Client: A phenylalanine lies midway along one helix of my target, the plasmid stabilization system protein ParE, and my nanobody sits against it.

Target: MYRISITAQAQAEADAAYAWMYEHISPIFAEKWYQQLFENIETLTRHPNRCPIASESHKFPVEIRELLYGRSKHSKHRILFTVADDVVQILYVRHTARDEEES

Starting nanobody: QVQLVESGGGSVQAGGSLRLSCAASGSTFSIKVMGWFRQAPGKEREGVAALIVFFGKTYYANSVKGRFTVSLDNAKNTVYLQMNSLKPEDTALYYCAAALGIVFGPDGLEEYNYWGQGTQVTVSA

Co-folded model of the target and the binder:
């Protein structure tokens, strides 16, 4: 079993996405999206290497993997993470349309 | 800034109960997780319980499952640890902690940003 460590950047990105959906879609949608996001992140406690290497992994000093999550096309996000020893570090939570711009 | 103040510690005989409280003040809206840790003499600090504020989801160390319950009163910014069926091995200094990011499980003390002063729990045989 792996321990999950969520960076301040990843938490801030998750909170910003939640706030946007709350304002522009609905509170119910945002709450469900947020809950399911962290449920998906929690699955990385088991077999995190099942997730493919991110296409931009070469831009980082360590191997970066991705887990796709989304309820609809405008709520699709990539959970970008690295694995070191027994820790899965969540680096970013990014909308799929913008993730390659911010490596 | 977040300040955490524990209370409710004391001495009790084995089989007894105690309820610990942790009152949070300051920038409390930023808190994602409230956790309880303990440290017995000569041992490392270990996780006891955690509660994710947004979801109300709780986690417990295996040694306390079924005996301890963590809960939150949002109106009072206070988290509680109800400790039932206490054993001498539960004797420790108990700490409340707050994390600004989501933490899964009852351990992971390095993820917590703010810590209380601790409250002593002593369980006699």
């Amino acid at each position: 079993m792996y321990r999950i460590s969520i960076t301040a950047q990843a938490q801030a990105e998750a909170d910003a996405a939640y706030a946007w959906m709350y304002e522009h879609i609905s509170p119910i949608f945002a709450e469900k999206w947020y809950q399911q996001l962290f449920e998906n992140i929690e699955t990385l406690t088991r077999h995190p290497n099942r997730c493919p290497i991110a296409s931009e992994s070469h831009k980082f000093p360590v191997e970066i993997r991705e887990l796709l999550y989304g309820r609809s096309k405008h709520s699709k996000h990539r959970i970008l993470f690295t694995v070191a020893d027994d820790v899965v570090q969540i680096l970013y939570v990014r909308h799929t349309a913008r993730d390659e711009e911010e490596s | 800034q977040v300040q955490l103040v524990e209370s409710g510690g004391g001495s009790v005989q084995a089989g007894g109960s105690l309820r610990l409280s942790c009152a949070a003040s300051g920038s409390t809206f930023s808190i994602k997780v409230m956790g309880w840790f303990r440290q017995a003499p000569g041992k490392e600090r270990e996780g006891v319980a955690a509660l994710i504020v947004f979801f109300g989801k709780t986690y417990y160390a295996n040694s306390v499952k079924g005996r301890f319950t963590v809960s939150l009163d949002n109106a009072k910014n206070t988290v509680y640890l109800q400790m039932n069926s206490l054993k001498p091995e539960d004797t420790a200094l108990y700490y409340c902690a707050a994390a600004l990011g989501i933490v899964f499980g009852p351990d992971g003390l390095e993820e917590y940003n703010y810590w209380g002063q601790g409250t002593q729990v002593t369980v006699s045989a």

Consultant: That is the target's Phe38, in a site formed by helices and a neighbouring strand. The structures and binding effects here are all computed, and none is an experimental finding. Numbering runs sequentially along each chain, without an antibody scheme. Every change is in the binder, and each variant is compared with the baseline, the best design so far.

Client: Does the I102F, E110R variant hold the target more tightly?

Consultant: Seemingly not; its predicted grip loosens sharply. In CDR3, Ile102 packs against the target's Ile6 and Phe38, and its backbone hydrogen-bonds to Gln11. Phenylalanine reaches Tyr34 and Phe38 but loses the other two. Arginine at 110 also forfeits the salt bridge to the target's Arg3, so either change could be responsible.

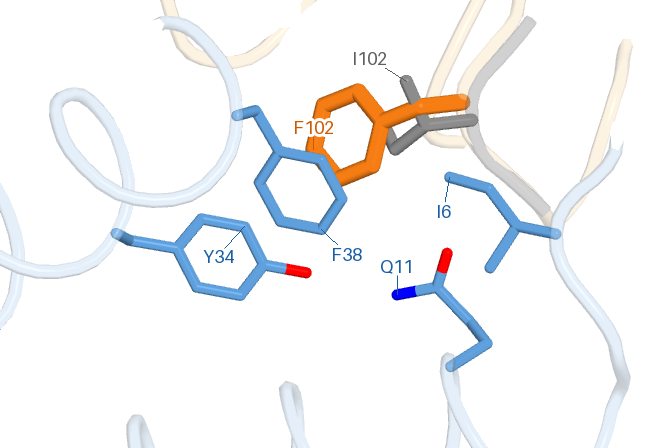
I102F near the target's Ile6, Gln11, Tyr34 and Phe38, with the old side chain gray, the new orange and target residues blue. Throughout, dashed lines are the polar contacts of just the one model drawn; the description keeps to bonds found in a majority of the models.

Client: Summarise the binding consequence of G101D with E110D.

Consultant: Greatly reduced binding is predicted, with no reliable pose. Gly101 in CDR3 only grazes the target's Gln11. Aspartate adds charge there, while at 110 it shortens the reach toward the target's Arg3; their effects cannot be separated.

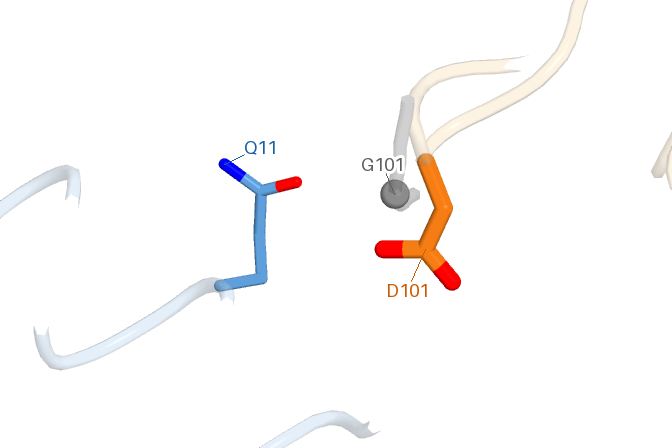
G101D beside the target's Gln11.

Client: Should I expect I102V to leave binding intact, or change it?

Consultant: Expect it roughly intact. Valine loses the target's Ile6 but keeps Phe38 and the backbone bond to Gln11. The baseline stays.

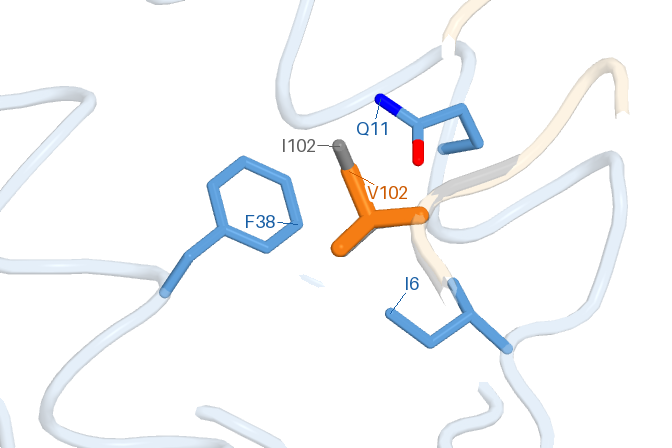
I102V with the target's Ile6, Gln11 and Phe38.

Client: If L100S and F104N were the only differences, would binding remain the same?

Consultant: No, it is predicted to fall steeply, and the pose becomes uncertain. In CDR3, Leu100 merely brushes the target's Gln11, whereas Phe104 lies against Ile4, Phe38, Ile41 and Glu42. Polar asparagine probably suits that largely greasy patch poorly, though serine may contribute.

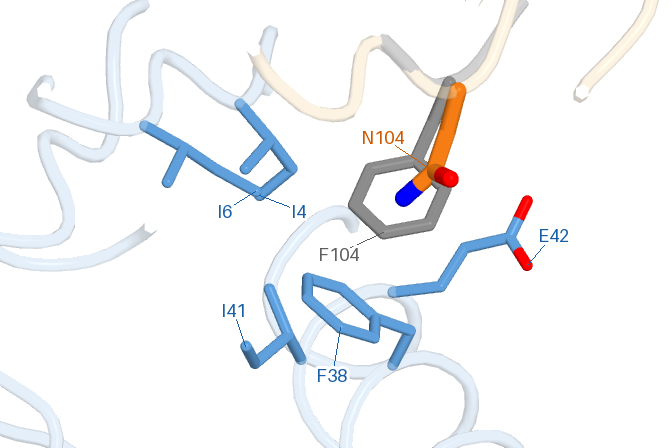
F104N laid onto the earlier pose, with the target's Ile4, Phe38, Ile41 and Glu42.

Client: Does F104L with E111N grip more tightly?

Consultant: Seemingly not; the modelled grip stays similar, and the baseline stands. Leucine covers much the same target patch, exchanging Phe38 for Ile6. Asparagine gives up the salt bridge and hydrogen bond that CDR3's Glu111 makes to the target's Arg3 and Ser5, with no evident net cost in this pairing.

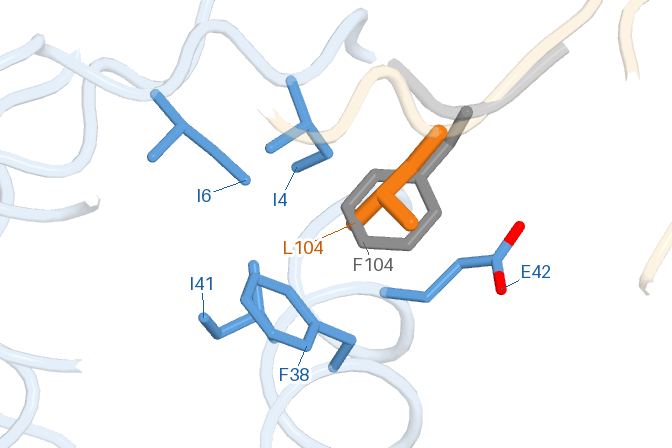
F104L among the target's Ile4, Ile6, Phe38, Ile41 and Glu42.

Client: Sum up what F104Y does to binding.

Consultant: The prediction is a large reduction, without a dependable pose. Tyrosine adds only a hydroxyl, which suggests that the space by the target's Ile4 and Ile41 cannot accommodate a longer, polar tip.

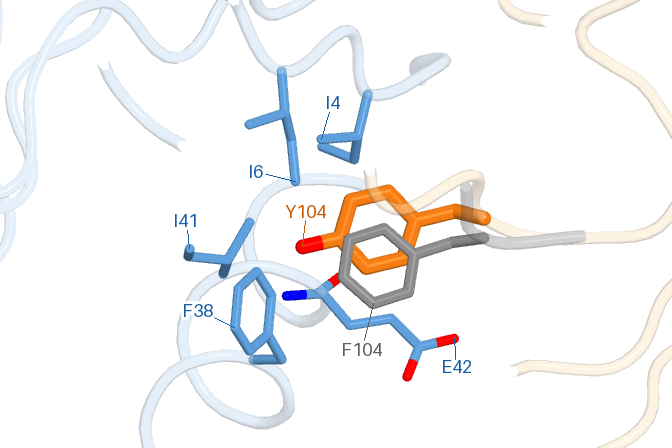
F104Y laid onto the earlier pose, near the target's Ile4, Phe38 and Ile41.

Client: Should F55P preserve binding or alter it?

Consultant: Alter it, much for the worse, in the model. Phe55 in CDR2 rests on the target's Tyr34, Gln35 and Phe38. Proline removes that aromatic face and constrains the backbone, either of which might explain why no convincing pose emerges.

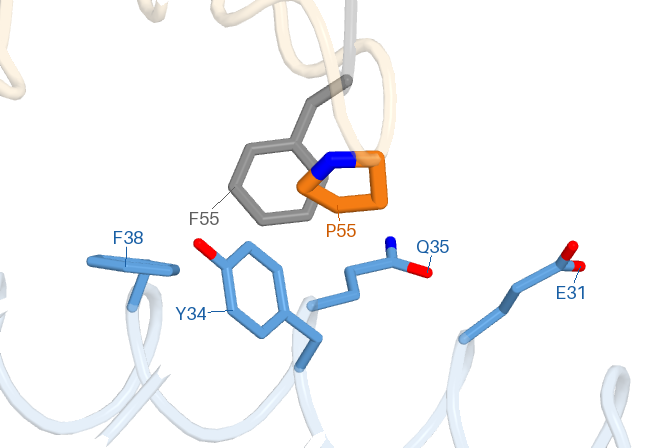
F55P by the target's Tyr34, Gln35 and Phe38.

Client: With F104V alone, would binding stay the same?

Consultant: No, computed binding drops heavily. Valine keeps the target's Ile4 and Glu42 but misses Phe38 and Ile41, and the binder's Glu111 loses its salt bridge. Valine is probably too short to fill the patch.

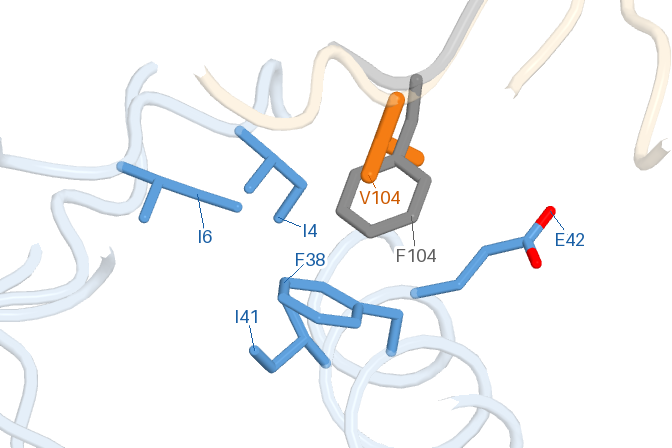
F104V with the target's Ile4, Phe38, Ile41 and Glu42.

Client: Does the F55K variant hold on more firmly?

Consultant: Seemingly not; the predicted hold loosens. Lysine abandons the ring's packing and only skims the target's Glu39, forming no salt bridge. The binder's Phe54 shifts from the target's Tyr18 toward Gln35 and Phe38, apparently without making up the loss.

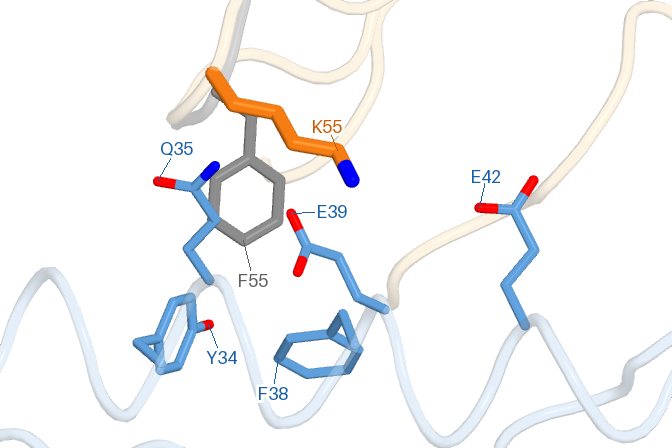
F55K near the target's Tyr34, Gln35, Phe38 and Glu39.

Client: What is the binding consequence of I102L?

Consultant: Much weaker predicted binding. Leucine loses the target's Ile6 while keeping Phe38 and the Gln11 bond, just as valine does, so these contacts don't explain the gap. Branching next to the backbone, shared by isoleucine and valine, may matter.

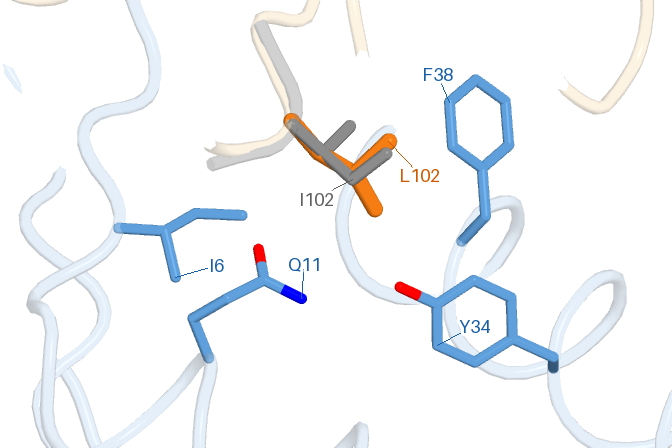
I102L with the target's Ile6, Gln11 and Phe38.

Client: Should I expect F54V with F104L to affect binding?

Consultant: Expect little difference, so neither is carried forward from this variant. Phe54 in CDR2 touches the target's Tyr18, Glu31 and Tyr34; valine retains only Tyr34. Leu104 again trades the target's Phe38 for Ile6. One change could be masking the other.

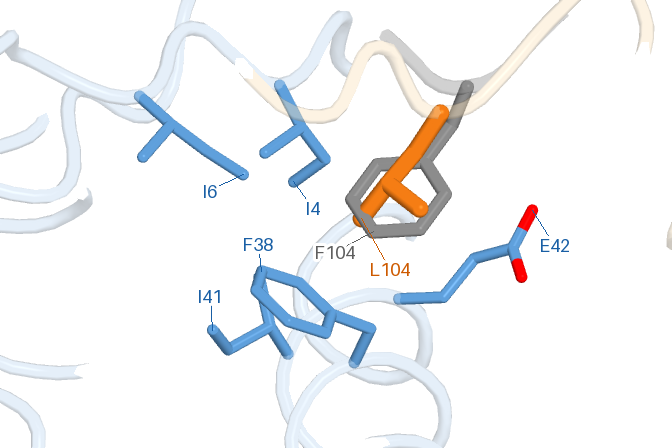
F104L against the target's Ile4, Ile6, Ile41 and Glu42.

Client: If F55W were the only difference, would binding remain the same?

Consultant: No, it is predicted to increase, and this becomes the baseline. Tryptophan keeps the target's Gln35 and Phe38 and reaches Glu39 in place of Tyr34. Its broader ring plausibly covers this helix face better.

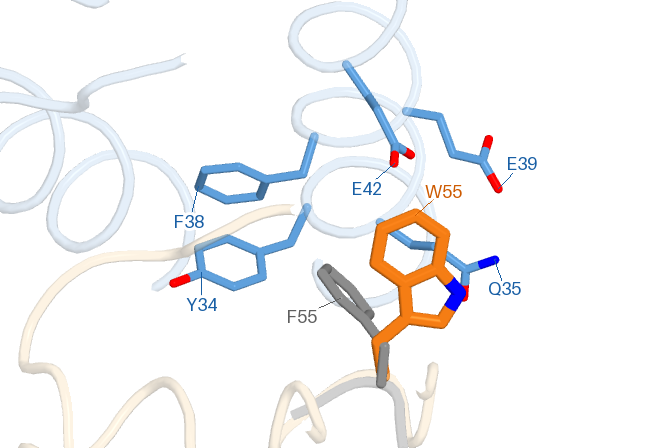
F55W with the target's Tyr34, Gln35, Phe38 and Glu39.

Client: Does F54V tighten the grip from there?

Consultant: Seemingly not; the computed grip slackens. Alongside Trp55, Phe54 lies against the target's Tyr34, Gln35 and Phe38, and valine keeps just Tyr34. The lost coverage probably costs something here, though the earlier pairing with F104L shows no net penalty.

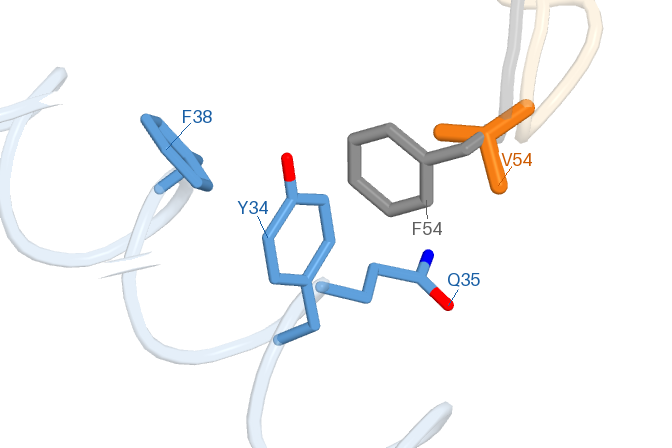
F54V by the target's Tyr34, Gln35 and Phe38.

Client: Summarise the effect of I102W with F104L.

Consultant: Sharply reduced binding is predicted. Yet tryptophan keeps the old contacts, adds the target's Tyr34, Leu37 and Ile41, and hydrogen-bonds to Tyr34. Leu104 swaps the target's Glu42 for Ile6, while the binder's Glu111 lets go of Ser5. The bulk may displace CDR3; more contacts need not mean a better fit.

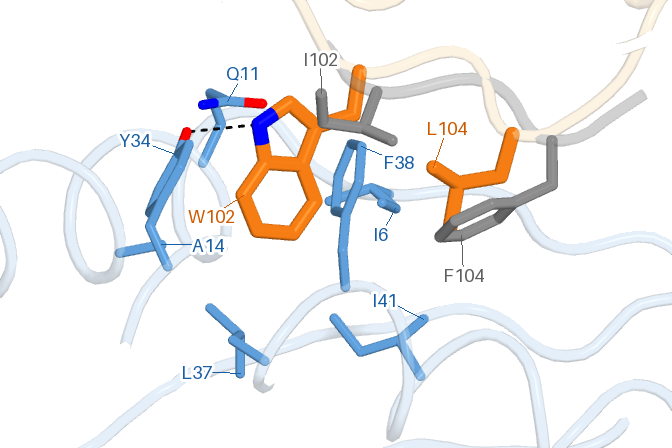
I102W and F104L with the target's Ile6, Tyr34, Leu37, Phe38 and Ile41.

Client: Should K32R with F54W leave binding intact, or change it?

Consultant: Change it, markedly for the worse, by prediction. In CDR1, arginine retains Lys32's packing on the target's Gln11 and salt bridge to Asp15. Trp54 keeps the target's Tyr34 but exchanges Gln35 and Phe38 for Tyr18, and the binder's Ile102 loses Ile6 and its backbone bond. Either larger side chain might be unsettling CDR3.

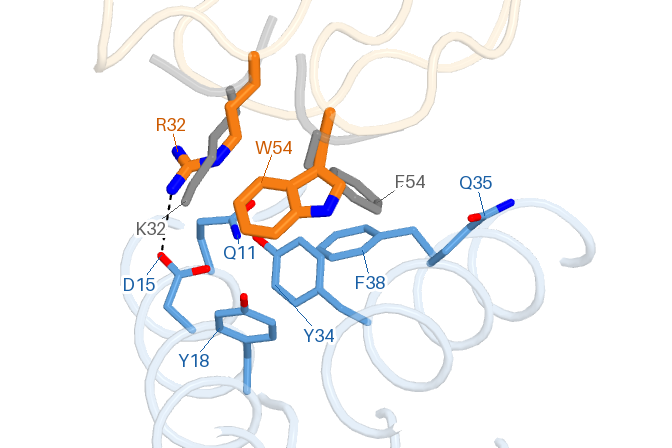
K32R and F54W near the target's Gln11, Asp15, Tyr18 and Tyr34.

Client: With only G101T and F104L, would binding be unchanged?

Consultant: No, modelled binding rises, and both join the baseline. Threonine packs against the target's Gln11, which glycine scarcely reaches. Leucine keeps the target's Ile4, Ile41 and Glu42 while releasing Phe38, and the binder's Tyr59 adds packing on Glu42. Threonine's contact is a plausible contributor, but neither change is tested alone.

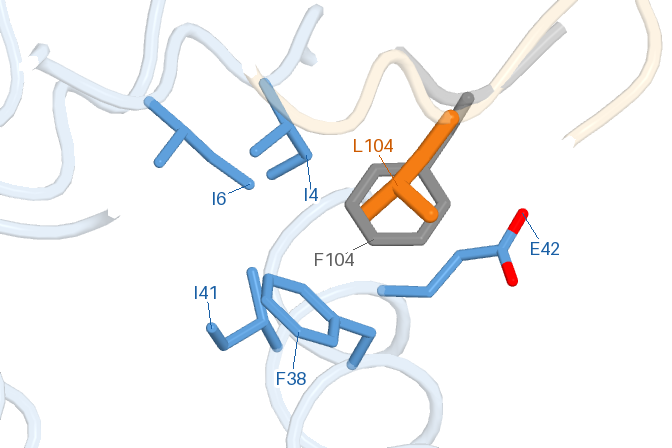
F104L among the target's Ile4, Phe38, Ile41 and Glu42.

Client: Does the K32L, E111S variant hold on more tightly?

Consultant: Seemingly not; the predicted grip is far looser. The salt bridges these positions make to the target's Asp15 and Arg3 vanish, as does the hydrogen bond to Ser5. The pose shifts, leaving Leu32 just brushing the target's Glu42, and CDR2 sheds contacts. Since E111N is tolerated in an earlier pairing, losing the lysine is the likelier cause, though unproven.

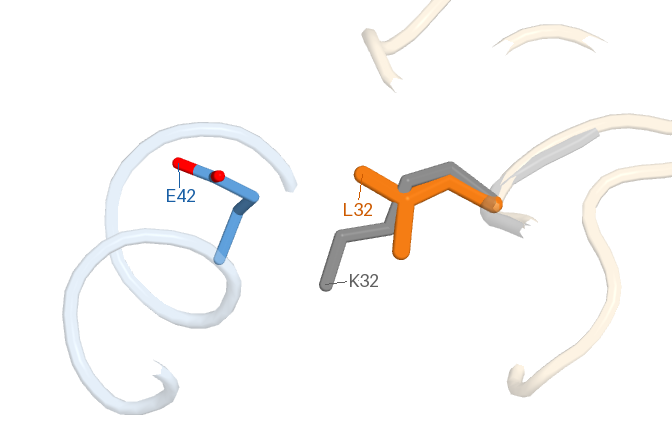
K32L with the old binder laid onto the new pose, beside the target's Glu42.

Client: Which design comes out best overall?

Consultant: The one carrying F55W, G101T and F104L, which is predicted to bind far better than the start, with a confidently modelled interface.

Final nanobody: QVQLVESGGGSVQAGGSLRLSCAASGSTFSIKVMGWFRQAPGKEREGVAALIVFWGKTYYANSVKGRFTVSLDNAKNTVYLQMNSLKPEDTALYYCAAALTIVLGPDGLEEYNYWGQGTQVTVSA

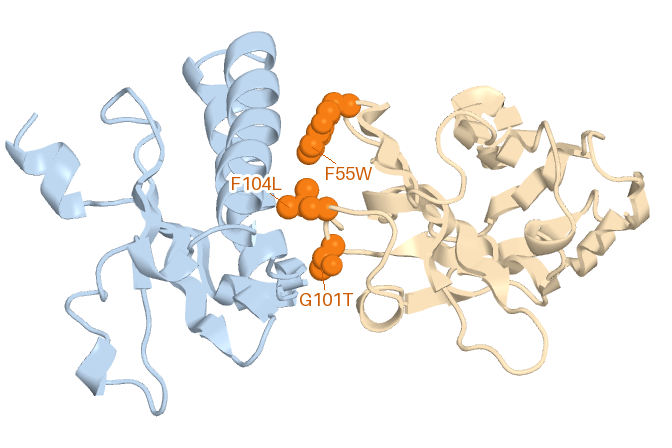
The final complex, with the target pale blue, the binder pale orange and the side chains changed by F55W, G101T and F104L as orange spheres.

Client: What does this target want from a binder?

Consultant: The predictions favor hydrophobic side chains of closely matched shape around its Phe38. In CDR2, that means tryptophan at 55, over the target's Tyr34, Gln35 and Phe38, with phenylalanine at 54. In CDR3, they favor isoleucine or valine at 102, its backbone bonded to the target's Gln11, and leucine or phenylalanine at 104, against Ile4 and Ile41. Threonine at 101 fits alongside Leu104.

Around this core, the best design pairs Lys32 with the target's Asp15, Tyr59 with its Glu42, and Glu110 and Glu111 with its Arg3, although the individual worth of these polar links is untested. The predictions argue against proline or lysine at 55, leucine at 102, and valine or tyrosine at 104. Aromatics at 102 and substitutions at 32 or 110 also fare poorly, but appear only in combination with other changes.